# Mutating a nanobody against a plant metallo-beta-lactamase domain protein

The target is a metallo-beta-lactamase domain-containing protein from Mesangiospermae, possibly a single domain of it.

Target sequence: MLYKVIPLPVWHGSGYRSLGFRFGNTCYISDVSDIPEETYPILQDCELLIMDALRPDRSSATHFGLPRALEEVRKIKPKRTLFTGMMHLMDHEVVTERLLKLRETEGIDVQLSYDGLRVPVSL

Starting nanobody, numbered sequentially like the target: QVQLQESGGGLVQAGGSLRLSCAASGQTSSIGAMGWFRQAPGKEREFVALIILAVGLSYYADSVQGRFTISRDNAETTVYLQMNSLKPEDTAVYYCAAIGPDGELDPENFAYWGQGTQVTVSS

Folding the sequences together gives this model.
């Protein structure tokens, strides 16, 4: 079992940084507007990616929306993904249905987080 | 800045139980995970348990799996470590750690640490 927490540098708006973290094969990224190229090697072999996706239609200046978050999932290729931070409950339900269809069409395991969600992990 | 205060340490006989608490104060909204590390005399600090606050996922070192449980208080930025079936080998100073996704943390030192609480398990 890996016992080290590894920082994941990301951008949080123009000129501002944020740090996600990797623990074992779990990567956690929040407050993200862009991912520097030097960070992607640290994201390799990610089993579980937990990442912000605040809205279904587009990113803001400081946070990923769903389209950009999905592009990152396709690039990083984690085994499973949990999106966090979806701001509106009605968007949550619509996006959940869209992600279920995406799993069927592309084989990408992506889910929105919610209270009570259980995620099996192998550390 | 984040400050961490551990409590609940003490002396206990082998086979007994203790519950450690760690309360975070200050800029707690930037904390992504909290956990416990320990250091026995003459040994390096080692990982014990970690919980990712946003999703409630927990991770354990092999040496404590099945005996220790990390949990969080949803209303406060406080984590607990329930330690059951304690062994003399669990004797150590236990440190709480908080790990943030926030860019205000130094990339070379992106975790906050408490002062530690002594746990002593007598045979």
């Amino acid at each position: 079992m890996l016992y080290k927490v590894i920082p994941l540098p990301v951008w949080h708006g123009s000129g501002y940084r944020s740090l996600g973290f990797r623990f074992g094969n779990t990567c956690y990224i929040s407050d993200v507007s862009d991912i520097p190229e030097e960070t992607y090697p640290i994201l390799q072999d990610c089993e579980l990616l937990i990442m912000d996706a605040l809205r279904p239609d587009r990113s803001s200046a400081t946070h990923f929306g769903l389209p950009r978050a999905l592009e990152e999932v396709r690039k990083i290729k984690p085994k499973r993904t949990l999106f966090t931070g979806m701001m509106h409950l009605m968007d949550h339900e619509v996006v959940t249905e869209r992600l279920l269809k995406l799993r069927e069409t592309e084989g990408i395991d992506v889910q929105l987080s919610y209270d009570g969600l259980r995620v099996p992990v192998s550390l | 800045q984040v400050q961490l205060q551990e409590s609940g340490g003490g002396l206990v006989q082998a086979g007994g139980s203790l519950r450690l608490s760690c309360a975070a104060s200050g800029q707690t909204s930037s904390i992504g995970a909290m956990g416990w590390f320990r250091q026995a005399p003459g040994k390096e600090r080692e990982f014990v348990a970690l919980i990712i606050l946003a999703v409630g996922l927990s991770y354990y070192a092999d040496s404590v799996q099945g005996r220790f449980t990390i949990s969080r208080d949803n209303a406060e930025t406080t984590v607990y470590l329930q330690m059951n079936s304690l062994k003399p080998e669990d004797t150590a100073v236990y440190y709480c750690a908080a790990i943030g996704p926030d860019g205000e943390l130094d990339p070379e030192n992106f975790a906050y640490w408490g002062q530690g609480t002594q746990v002593t398990v007598s045979s």

All structures and changes in binding described here are computed, not measured.

## Step 1: Pro101→Ser and Gly103→His

Both mutations lie in the nanobody's CDR3. Pro101 grazes target Ser18, Leu19 and Ser30, while Gly103 forms a backbone hydrogen bond with target Arg17. The predicted effect is strongly negative, and no reliable binding arrangement emerges. Replacing proline and glycine together may reshape the loop. The starting design remains the reference, the best so far.

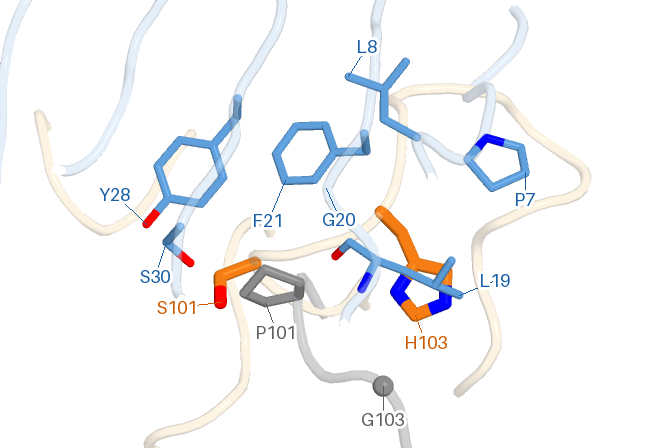
Pro101→Ser and Gly103→His near target Leu19, Phe21 and Ser30, with old side chains gray, new ones orange and target residues blue. In every panel, a dashed line is a polar contact in that particular model; the discussion ignores those that don't recur across predictions.

## Step 2: Ala33→Leu and Tyr59→Glu

Ala33 in CDR1 rests against target Phe21. Tyr59 in CDR2 contacts target Phe23, Thr26, Val121 and Leu123 and hydrogen-bonds to Thr26. Predicted affinity decreases sharply. The variant cannot be placed with confidence, but a charge on this largely nonpolar patch is a plausible liability.

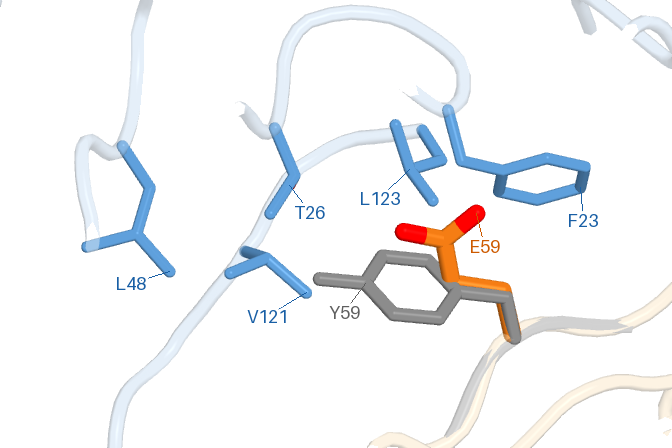
Tyr59→Glu beside target Phe23, Thr26, Val121 and Leu123.

## Step 3: Ala54→Arg and Gly103→Glu

Ala54 in CDR2 touches target Tyr28, and Gly103 holds the backbone of target Arg17. By the score, this pair is far inferior to the reference. With no dependable model of the complex, either charged newcomer could be responsible.

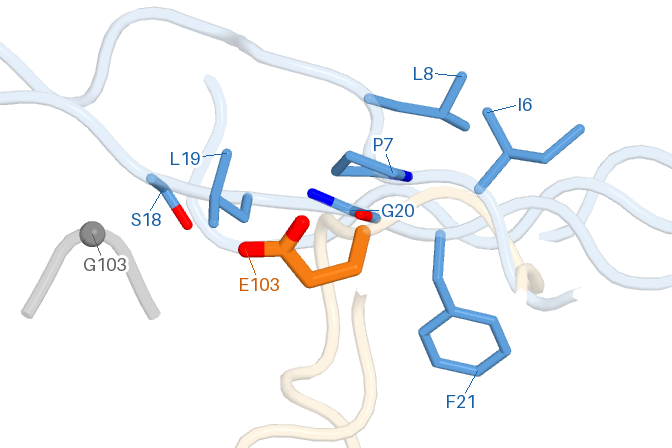
Gly103→Glu near target Pro7, Ser18 and Leu19.

## Step 4: Ala54→Val and Phe110→Val

Ala54 contacts target Tyr28, while Phe110 in CDR3 spreads over target Val5, Ile6, Pro7, Leu19 and Phe21. A large decrease in predicted affinity follows, and the orientation becomes uncertain. Valine probably cannot cover the hydrophobic surface that the ring does.

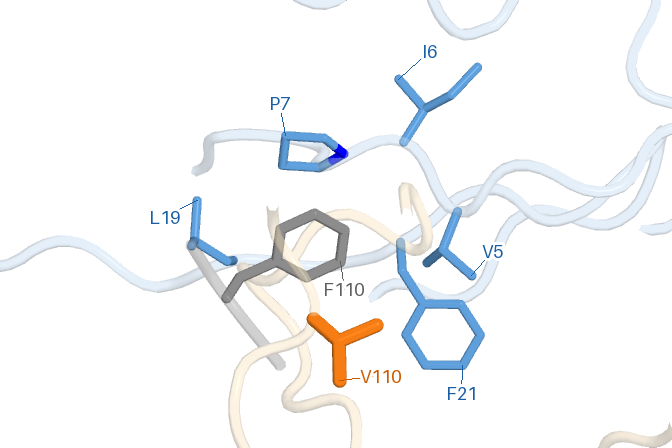
Phe110→Val among target Val5, Pro7, Leu19 and Phe21.

## Step 5: Gly100→Gln and Gly103→Asp

Of these CDR3 glycines, Gly100 brushes target Leu19 and Gly103 bonds to the target's Arg17 backbone. The pair has a strongly negative predicted effect, with no convincing complex. Glycine permits backbone angles that other residues resist, and the loop may rely on that freedom at one of these sites.

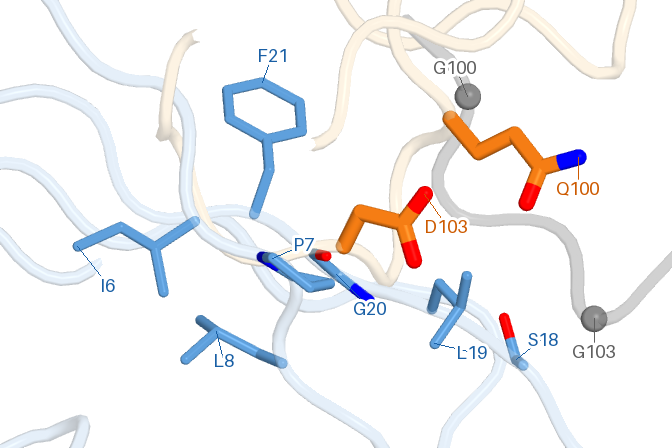
Gly100→Gln and Gly103→Asp near target Pro7, Leu19 and Phe21.

## Step 6: Leu50→Val and Phe110→Tyr

Leu50 in CDR2 leans on target Phe23, and Phe110 covers the patch around target Val5 and Leu19. The variant scores as greatly inferior, and its placement is unresolved. Valine may fall short of Phe23, or the tyrosine hydroxyl may lack a polar partner.

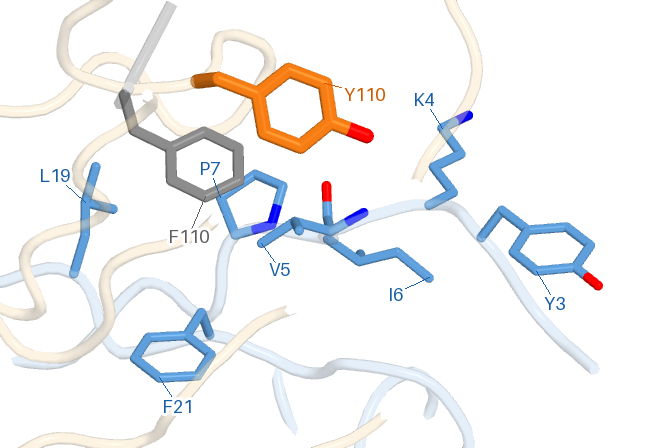
Phe110→Tyr beside target Val5, Pro7, Leu19 and Phe21.

## Step 7: Ile52→Tyr and Ile99→Phe

Ile52 in CDR2 meets target Tyr28 and Ile50, while Ile99 in CDR3 meets target Val5 and Phe21. Predicted affinity decreases steeply. No trustworthy arrangement is found, perhaps because rigid rings crowd sites already filled by isoleucine.

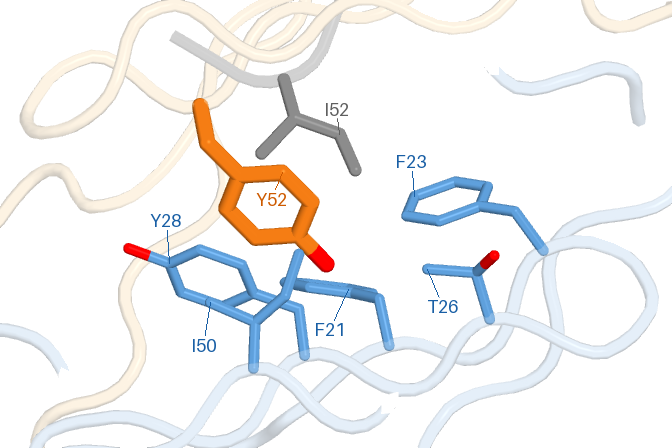
Ile52→Tyr near target Phe21, Tyr28 and Ile50.

## Step 8: Val55→Tyr and Ile99→Leu

Val55 in CDR2 touches target Ile50, and Ile99 lies against target Val5 and Phe21. The predicted effect is heavily negative, leaving the binding mode in doubt. Tyrosine's bulk could be the cause, as could leucine's different branching.

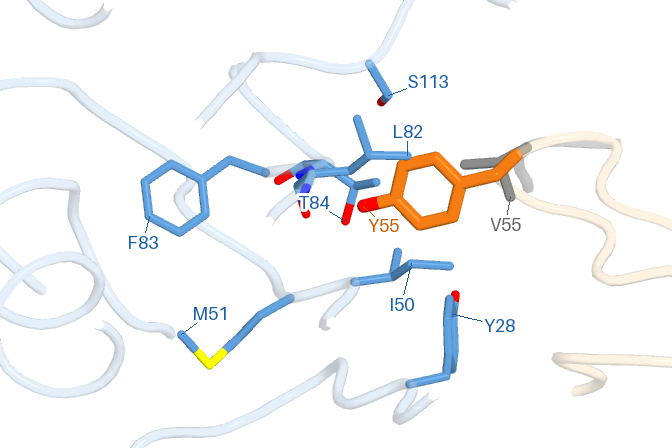
Val55→Tyr near target Ile50, Leu82 and Thr84.

## Step 9: Tyr59→Arg and Pro107→Leu

Tyr59 covers target Phe23, Thr26, Val121 and Leu123, whereas Pro107 in CDR3 only skims target Pro7. The score rates this variant far inferior, and it finds no settled position. As with glutamate, charge at position 59 may suit the patch poorly, although losing the proline could also matter.

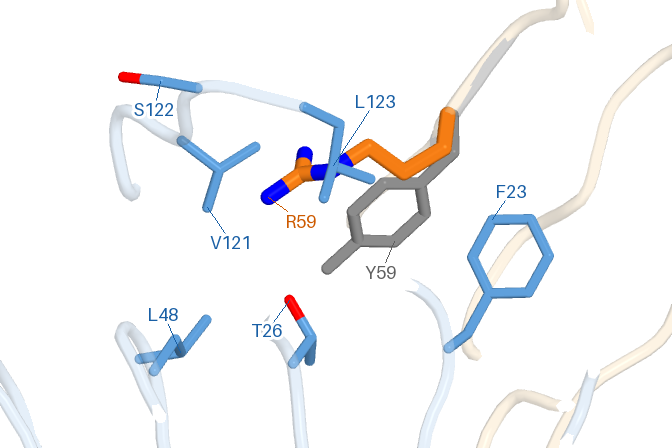
Tyr59→Arg beside target Phe23, Thr26, Val121 and Leu123.

## Step 10: Gly100→Ala and Gly103→Ser

Small side chains replace the glycines next to target Leu19 and Arg17. Predicted affinity decreases greatly, without a credible complex. Every replacement of Gly103 has now fared badly regardless of size or charge, suggesting a backbone requirement, though none is tested alone.

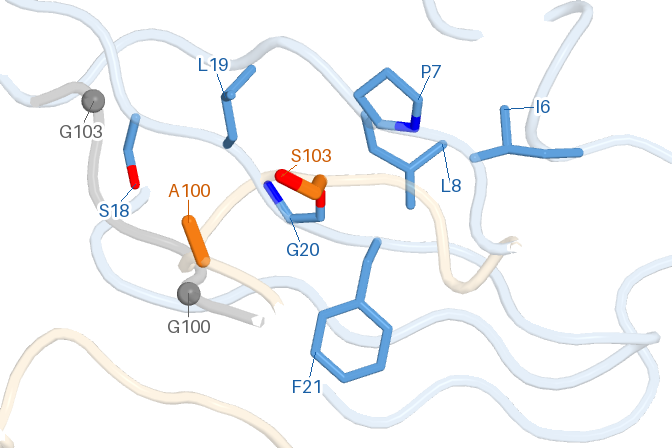
Gly100→Ala and Gly103→Ser near target Pro7, Leu19 and Phe21.

## Step 11: Tyr59→Leu and Glu108→Asp

Tyr59 contacts target Phe23, Val121 and Leu123 and hydrogen-bonds to Thr26. Glu108 in CDR3 has no persistent partner on the target. The predicted effect is positive, and this variant becomes the reference.

The nanobody shifts, and Leu59 packs against target Phe23, Ile50 and Val119, while Asp108 stays free. Framework Phe37 gains target Tyr3, and Phe47 gains target Val121. Nanobody Leu57 takes over contact with target Ile50 from Ile52 and Val55. Leucine probably suits this nonpolar surface well enough to offset the lost hydrogen bond, but Asp108 may contribute indirectly.

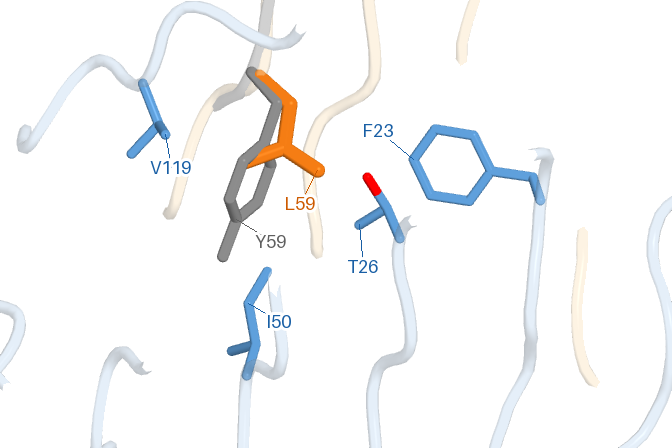
Tyr59→Leu with target Phe23, Thr26, Ile50 and Val119, the old binder overlaid on the new pose.

## Step 12: Ala33→Val and Ile99→His

Ala33 and Ile99 both touch target Phe21, and Ile99 also reaches target Val5. Against the new reference, the predicted effect is strongly negative. The complex is too uncertain to read, but polar histidine seems a poor match for these hydrophobic partners.

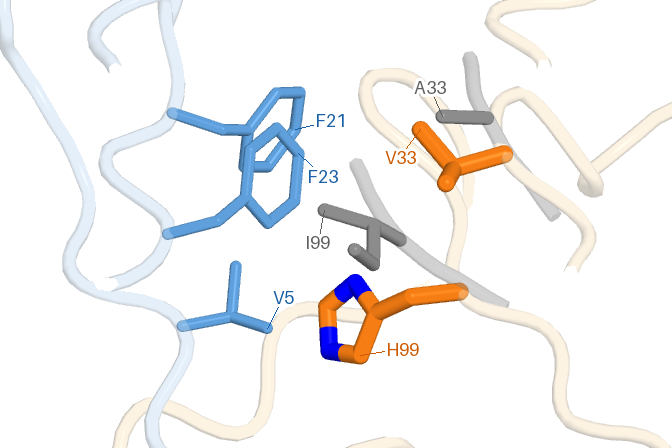
Ala33→Val and Ile99→His near target Val5, Phe21 and Phe23.

## Step 13: Ile99→Ala and Leu105→Gly

Both CDR3 side chains are trimmed: Ile99 contacts target Val5 and Phe21, and Leu105 contacts target Leu19. Predicted affinity decreases. Ala99 keeps Phe21 but loses Val5, and Gly105 makes no lasting contact. Nanobody Ile52 regains target Ile50 and Phe110 adds target Gly20, apparently too little to replace the hydrophobic surface removed.

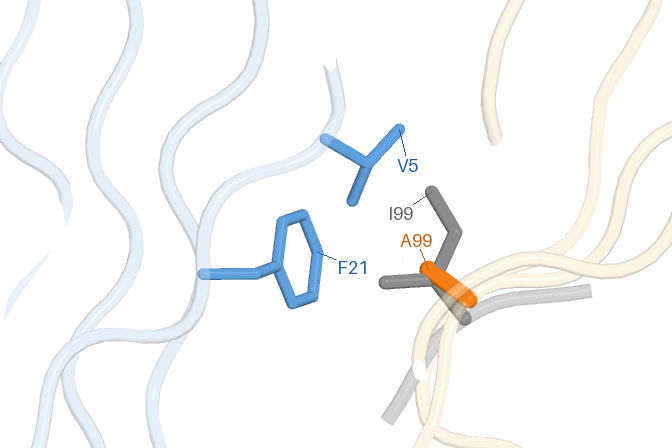
Ile99→Ala beside target Val5 and Phe21.

## Step 14: Leu59→Ile and Phe110→Trp

Leu59 sits against target Phe23, Ile50 and Val119, and Phe110 against target Val5, Ile6, Pro7, Leu19 and Phe21. The result is far inferior by the score, with no clear binding mode. Both replacements are hydrophobic, so shape is the likelier problem, at either site.

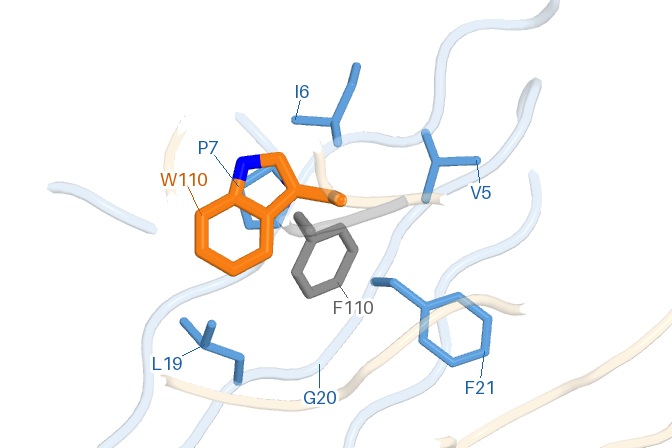
Phe110→Trp among target Val5, Pro7, Leu19 and Phe21.

## Step 15: Ala33→Trp and Phe110→Leu

Ala33 and Phe110 share target Phe21, with Phe110 extending toward target Val5 and Pro7. The predicted effect is negative. Trp33 contacts target Tyr28 instead of Phe21, and Leu110 only grazes Val5. Nanobody Leu59 trades target Phe23 and Ile50 for Val121, Phe37 gains target Phe23, and Ala111 loses target Val5.

The lost CDR3 packing probably explains the decline. The contacts do not reveal why this variant fares less badly than those with leucine or valine at position 33.

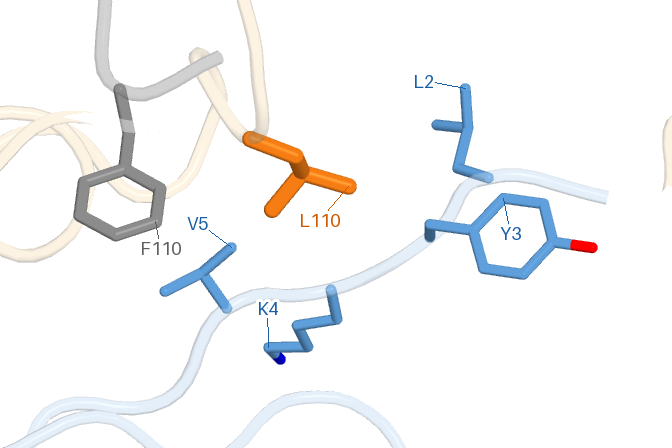
Phe110→Leu near target Tyr3, Lys4 and Val5, the old binder overlaid on the new pose.

## Step 16: Leu57→Ile and Gly100→Glu

Leu57 in CDR2 contacts target Ile50, Leu82, Leu117 and Val119, while Gly100 has no stable contact in the reference. By the score the variant is superior, and both mutations carry forward.

Ile57 keeps Ile50 and Leu82 and exchanges the others for Ser113. Its neighbors Gly56 and Ser58 gain hydrogen bonds to the backbone of target Gly116 and Leu117, respectively. Nanobody Phe37 gains target Phe23, although Phe47 loses Val121 and Leu59 loses Phe23 and Ile50.

Beta-branched isoleucine favors an extended backbone, which may help align CDR2 with the target. Glu100 finds no steady partner, but its acceptance shows that glycine is dispensable there and casts more suspicion on the Gly103 mutations in steps 5 and 10.

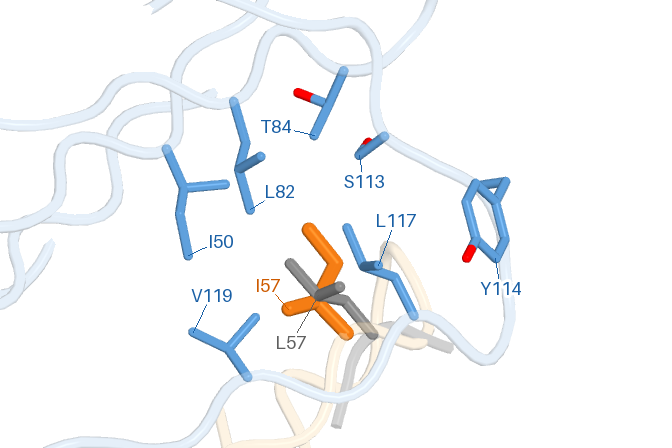
Leu57→Ile among target Ile50, Leu82, Ser113, Leu117 and Val119.

## Step 17: Gly32→Arg and Pro101→Leu

Gly32 in CDR1 makes no consistent target contact, and Pro101 rests on target Leu19. Predicted affinity increases, and the reference takes on both mutations.

Arg32 hydrogen-bonds to target Ser30 and the Leu19 backbone while lying against Phe21. Leu101 covers both Leu19 and Phe21, and nanobody Phe47 recovers target Val121. Arginine's nonpolar stem and polar tip seem suited to this mixed surface, while leucine extends the hydrophobic packing. Their separate contributions are unknown.

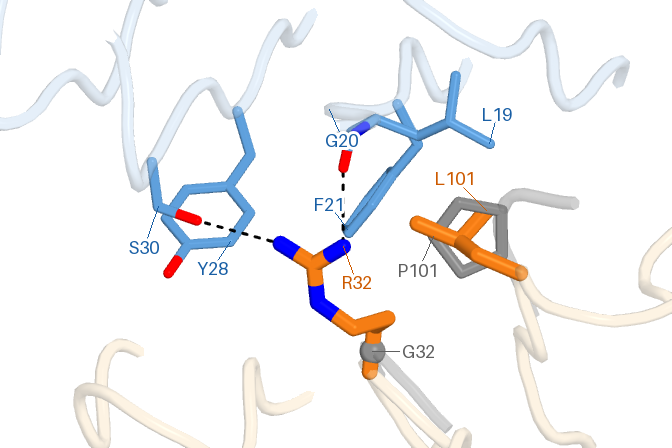
Gly32→Arg and Pro101→Leu beside target Leu19, Phe21 and Ser30.

## The resulting design

The best design overall carries Gly32→Arg, Leu57→Ile, Tyr59→Leu, Gly100→Glu, Pro101→Leu and Glu108→Asp. It is far superior to the start by the score, and its interface is predicted with confidence.

Final sequence: QVQLQESGGGLVQAGGSLRLSCAASGQTSSIRAMGWFRQAPGKEREFVALIILAVGISLYADSVQGRFTISRDNAETTVYLQMNSLKPEDTAVYYCAAIELDGELDPDNFAYWGQGTQVTVSS

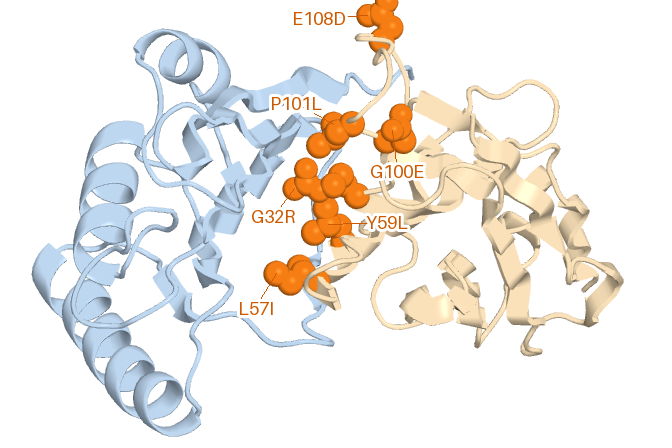
The final complex, with the target pale blue, the nanobody pale orange and the mutated side chains as orange spheres.

## What the target wants from a binder

The predictions favor hydrophobic coverage of the target's strands. Nanobody Ile99 and Leu101 cover target Val5, Leu19 and Phe21, with Ile52 on Phe21 and Tyr28, and Leu105 on Pro7. Target Phe23 gathers Phe37, Phe47, Leu50 and Phe110, which occupies a different site than at the start. Aliphatic side chains suit CDR2, where Ile57 meets target Ile50 and Leu82, and Leu59 meets Thr26, Val119 and Val121.

Polar groups are favored where they have partners. Arg32 reaches target Ser30 and the Leu19 backbone. Nanobody Gly56, Ser58 and Tyr60 pair backbone to backbone with the target stretch from Gly116 to Val121. In the framework, Tyr60 and Thr69 hydrogen-bond to target Arg118, and Arg72 forms a salt bridge with target Asp115.

The predictions argue against charge at position 59, trimming the hydrophobic side chains of CDR3, adding aromatic bulk at 52 or 55, and replacing Ala33, Ile99, Gly103 or Phe110. Because every mutation is tested with a partner, these cautions are inferences about the individual positions.